# Reshaping a minibinder for a rhodanese-related sulfurtransferase

On the rhodanese-related sulfurtransferase of *Candidatus* Babela massiliensis, a patch of lysines and arginine leads into a loop bearing proline, methionine and acidic side chains. An 89-residue minibinder covers this surface with two helices.

Target sequence: MSLSKCMWRANHSEINKSDKEQFYKKLYLINVNDQNLFNDARIKGSINLAFNEIENKVKNLNKDFKTIVYCTDYACTESDRVAKVLKNLGFKNVLIYRGGIQEWYQLSLKDPKDYPFEGPATTKFLKRPIEKMDSDLNSNEIQIINAQDLSKLLKISANK

Starting binder: SLNSLGLTPQELAEIALAEKYEKEYLQSNAIWDKMQERKDELEAKYKKSGDPKDKKAYEQQAAKMDARQEDYAKIRKKHVQARKKVEAQ

The binder's first helix faces the target's Lys124, Lys127 and Arg128, while its second follows the loop from Pro129 to Met133. All structures and binding effects here are computed, and none is measured. Each trial alters the parent sequence, meaning the best design so far.

## Trial 1: Trp32Tyr, Asp33Glu, Lys53Asn

Binder Trp32 lies against target Arg128 and Pro129 and hydrogen-bonds to the Lys127 backbone. Binder Asp33 forms a salt bridge with that arginine, while Lys53 has no steady contact. Predicted affinity falls sharply, and no reliable binding position emerges. Disturbing the fit around Arg128 is a plausible cause.

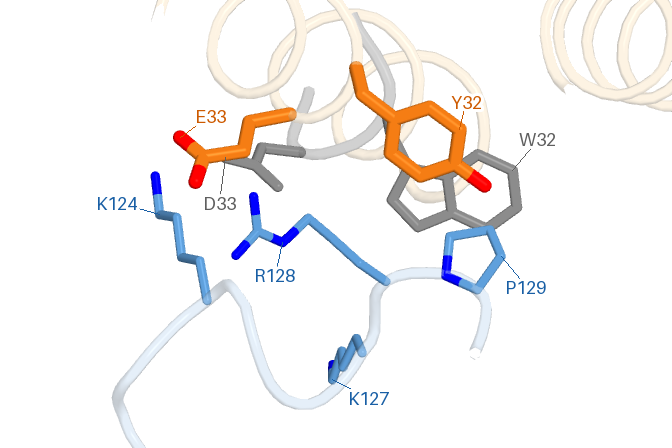
Trp32Tyr and Asp33Glu, with old side chains gray, new ones orange, and target Lys124, Lys127, Arg128 and Pro129 blue. Only one of the repeated predictions is pictured each time, with dashes for its possible hydrogen bonds; a bond that most other predictions lack is treated as absent in the text.

## Trial 2: Trp32Gln, Gln36Glu, Ala73Tyr

The binder's tryptophan changes along with Gln36, which rests on target Lys127, and Ala73, which grazes target Glu131. The variant underperforms badly in silico. Its placement is uncertain, though losing the broad aromatic ring may contribute.

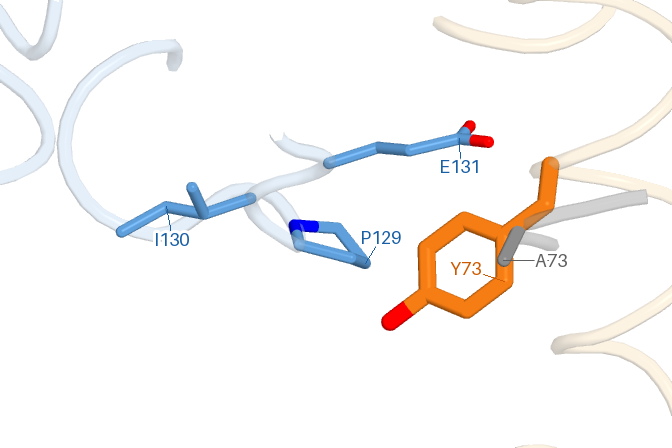
Ala73Tyr near target Pro129, Ile130 and Glu131.

## Trial 3: Glu14Asp, Lys48Ala, Val80Phe

Binder Val80 touches target Met133, whereas Glu14 and Lys48 make no lasting contact. Predicted affinity rises, and all three changes enter the parent sequence. Phe80 reaches target Ala75 as well as Met133, so the larger side chain probably helps by covering more nonpolar surface.

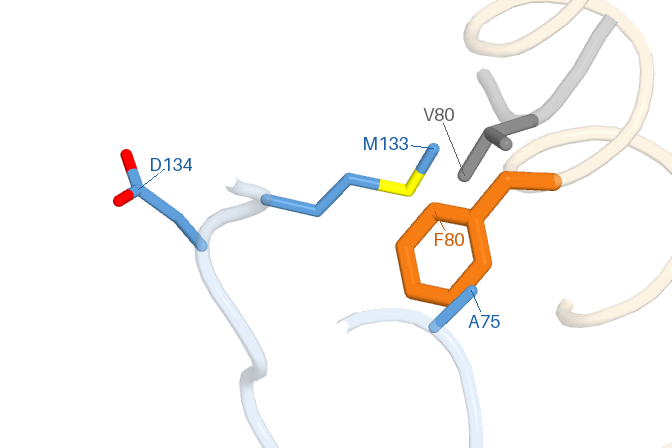
Val80Phe beside target Ala75, Met133 and Asp134.

## Trial 4: Asn29Tyr, Gln69Glu, Phe80Leu

Binder Asn29 leans on target Arg128, Gln69 skims target Pro129, and Phe80 spans target Ala75 and Met133. Replacing them brings a steep fall in predicted affinity. With no dependable model of the complex, contacts cannot explain the loss.

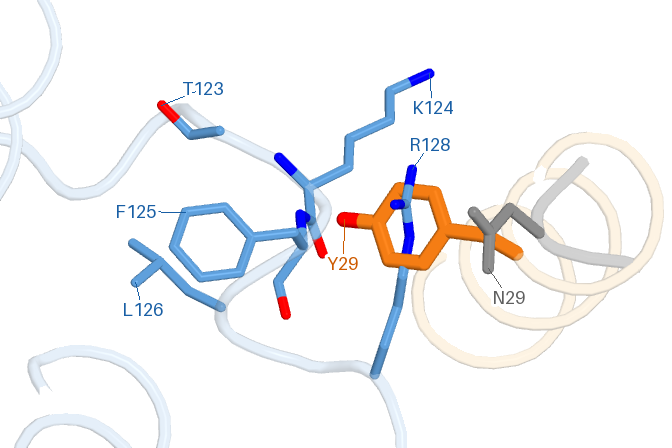
Asn29Tyr overlaid on the parent's pose, near target Lys124, Phe125 and Arg128.

## Trial 5: Arg76Glu, Phe80Asn, Arg83Gln

Binder Arg76 pairs with target Asp73 and lies along Glu131 and Met133. It changes together with Phe80 and Arg83, which hydrogen-bonds to the target's Ala75 backbone. In silico, the design underperforms by a wide margin. Glu76 loses the salt bridge and sits near the like-charged Glu131, Asn80 keeps only Met133, and Gln83 disengages. Charge repulsion likely compounds the lost packing.

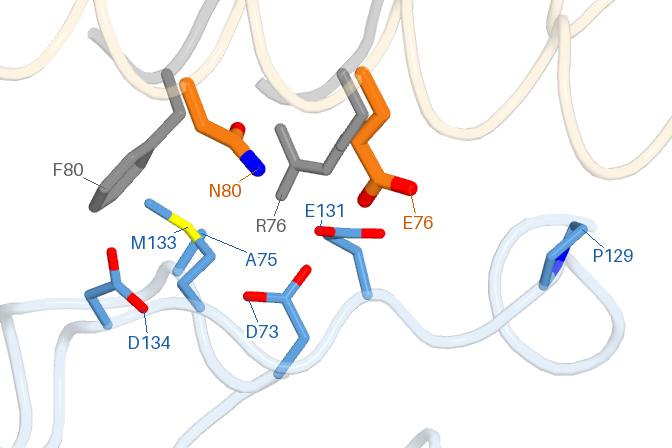
Arg76Glu and Phe80Asn among target Asp73, Ala75, Glu131 and Met133.

## Trial 6: Trp32Met, Asp33Glu, Gln36Leu

Together, these first-helix residues contact target Lys124, Lys127, Arg128 and Pro129. Predicted affinity falls far below the parent's. The binder cannot be placed reliably, perhaps because flexible methionine is a poor substitute for a flat ring, though the other changes may matter too.

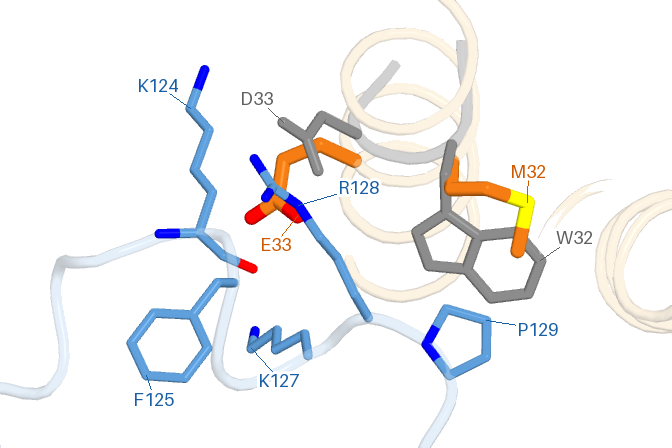
Trp32Met and Asp33Glu overlaid on the parent's pose, by target Lys124, Lys127, Arg128 and Pro129.

## Trial 7: Trp32Tyr, Glu37Leu, Phe80Asn

Binder Glu37 forms a salt bridge with target Lys124, while Trp32 and Phe80 cover separate parts of the target loop. This combination strongly underperforms in silico. The binder shifts: Tyr32 still meets target Arg128 and Pro129 but lacks the backbone hydrogen bond, Leu37 loses contact, and Asn80 only brushes the surface. Binder Arg76 also leaves target Met133, suggesting that both helices loosen.

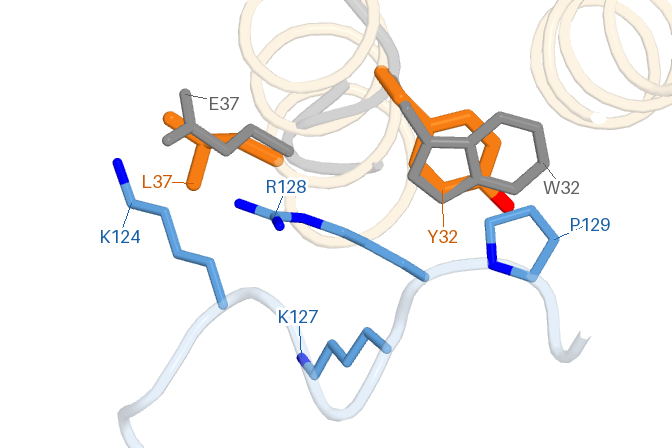
Trp32Tyr and Glu37Leu facing target Lys124, Lys127, Arg128 and Pro129.

## Trial 8: Leu5Glu, Ala18Ile, Arg76Lys

Of these binder residues, only Arg76 steadily engages the target, at Asp73, Glu131 and Met133. The variant outperforms its parent in silico, and all three changes carry forward.

Lys76 keeps the same partners and the salt bridge. Elsewhere, binder Gln69, Ala73 and Phe80 settle against target Pro129, Glu131 and Ser135, respectively. The slimmer lysine may let the helix sit more snugly, although the other two changes could contribute.

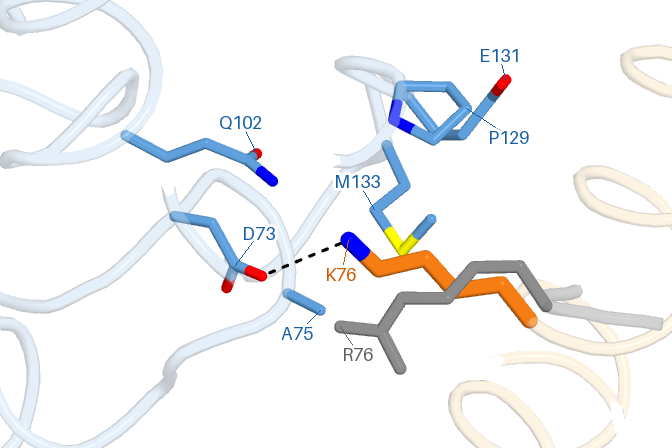
Arg76Lys beside target Asp73, Glu131 and Met133.

## Trial 9: Trp32Tyr, Asp33Glu, Glu37Asp

In the new parent sequence, Trp32 covers target Arg128 and Pro129, while Asp33 and Glu37 pair with target Arg128 and Lys124. Predicted affinity falls steeply. Tyr32 loses Pro129 and Glu33 loses its salt bridge, though Asp37 keeps its own. Binder Asn29 and Gln69 gain hydrogen bonds, but Gln36 and Asp40 release target Lys127. Side-chain size and reach seem to matter even when charge is preserved.

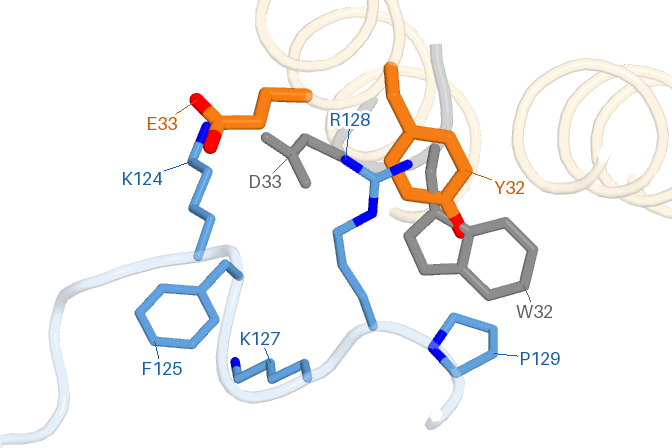
Trp32Tyr and Asp33Glu with target Lys124, Lys127, Arg128 and Pro129.

## Trial 10: Asp40Asn, Lys77Phe, Lys84Glu

Binder Asp40 pairs with target Lys127, and Lys77 grazes the target loop. Binder Lys84 holds target Asp134 through a salt bridge and a backbone hydrogen bond. The result is a large fall in predicted affinity. Asn40 scarcely reaches Lys127, Phe77 stays marginal, and Glu84 hydrogen-bonds to target Ser135 and the Asp136 backbone. The lost salt bridges and repulsion from Asp136 probably outweigh those new bonds.

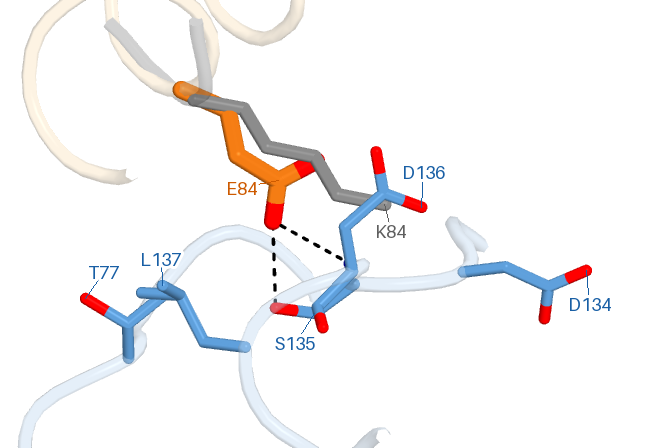
Lys84Glu near target Asp134, Ser135 and Asp136.

## Trial 11: Trp32Val, Tyr72His, Arg83Met

Binder Trp32 and Tyr72 both press against target Pro129, while Arg83 now only skims target Ala75 and Thr77. The design underperforms heavily in silico, with no trustworthy binding position. The smaller side chains may leave the proline poorly covered, since its ring often stacks well against large aromatics.

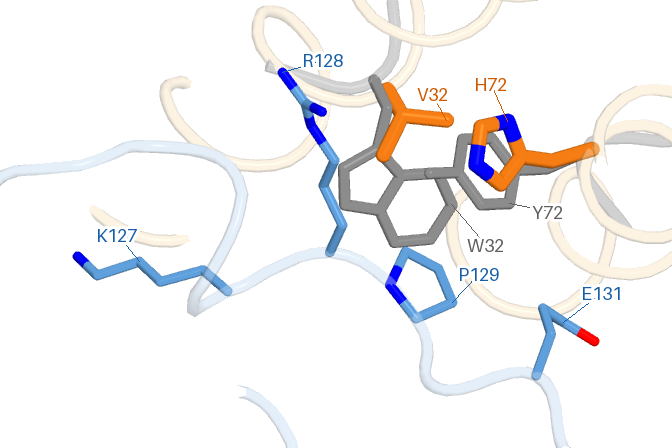
Trp32Val and Tyr72His around target Arg128, Pro129 and Glu131.

## Trial 12: Asp40Glu, Phe80Lys, Glu87Gln

Binder Phe80 contacts target Ala75 and Met133 through Ser135, Glu87 hydrogen-bonds to target Thr77, and Asp40 pairs with target Lys127. Predicted affinity falls markedly. Glu40 keeps its salt bridge, but Lys80 touches only Met133, Gln87 lets go, and binder Lys84 loses its bond to the target backbone. The damage therefore seems to lie on the second helix.

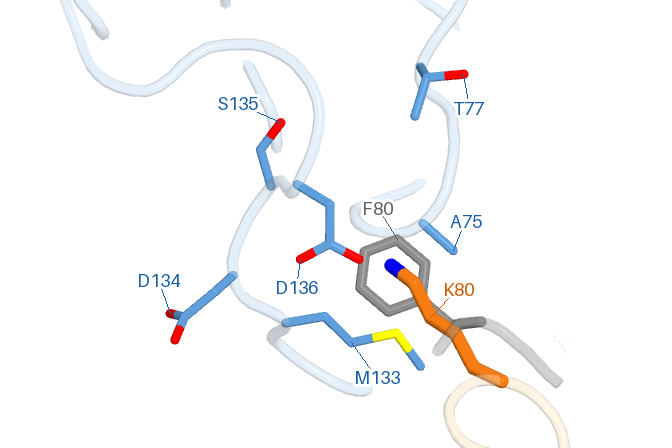
Phe80Lys with target Ala75, Met133, Asp134 and Ser135.

## Trial 13: Ala73Ile, Phe80Tyr, Glu87Met

Binder Ala73, which sits against target Glu131, changes alongside the loop-covering Phe80 and hydrogen-bonding Glu87. The variant underperforms in silico, though less severely than the previous one. Ile73 retains Glu131, Met87 touches target Thr77 without a hydrogen bond, and Tyr80 loses target Asp134 and Ser135. Binder Lys84 again loses its backbone bond. Keeping a ring against target Ala75 and Met133 may limit the cost.

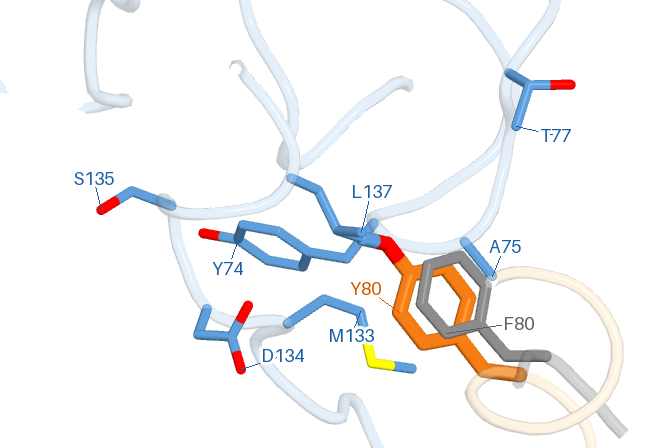
Phe80Tyr beside target Ala75, Thr77 and Met133.

## Trial 14: Asp33Glu, Ala73Thr, Phe80Pro

These binder positions meet the target around Arg128, Glu131 and Met133, respectively. A sharp fall in predicted affinity follows, and the binding position is unresolved. Proline lacks a backbone hydrogen-bond donor and may distort the second helix, but its effect is not isolated.

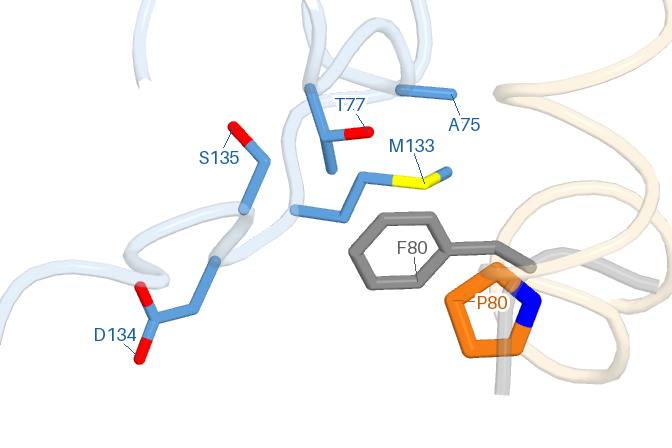
Phe80Pro overlaid on the parent's pose, near target Ala75 and Met133.

## Trial 15: Asn29Arg, Glu37Thr, Ala88Gly

Binder Asn29 touches target Arg128, Glu37 pairs with target Lys124, and Ala88 brushes target Leu137. In silico, the variant greatly underperforms. No convincing complex emerges, but adding a positive charge and removing a negative one plausibly clashes with this basic patch.

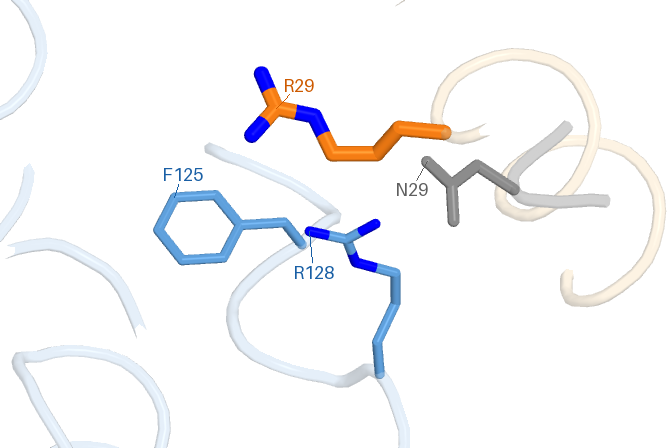
Asn29Arg near target Phe125 and Arg128.

## What this target wants from a binder

The best design comes from trial 8 and carries Leu5Glu, Glu14Asp, Ala18Ile, Lys48Ala, Arg76Lys and Val80Phe. Its interface is confidently modelled, and its predicted affinity is far above that of the starting binder.

Final sequence: SLNSEGLTPQELADIALIEKYEKEYLQSNAIWDKMQERKDELEAKYKASGDPKDKKAYEQQAAKMDARQEDYAKIKKKHFQARKKVEAQ

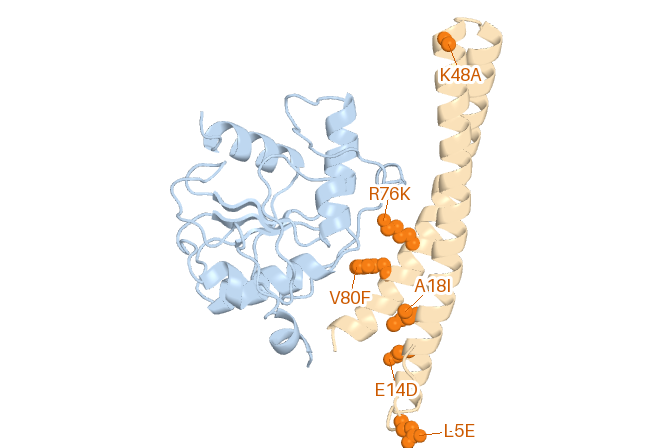
The final complex, with the target pale blue, the binder pale orange and changed side chains as orange spheres.

Because changes come in groups, each position's role is an inference. On the binder's first helix, the predictions favor Trp32 over target Arg128 and Pro129, flanked by neutral Asn29 and Gln36. Acidic Asp33, Glu37 and Asp40 complement target Arg128, Lys124 and Lys127.

On the second helix, they favor Tyr72 against target Pro129 and Phe80 across target Ala75 and Met133. Binder Lys76 and Lys84 supply positive charge for target Asp73 and Asp134, and Glu87 offers a hydrogen bond to target Thr77.

The predictions argue against shrinking the aromatic residues, bringing like charges together or placing proline within an interface helix. Even conservative changes around the basic patch fare poorly in the combinations tried.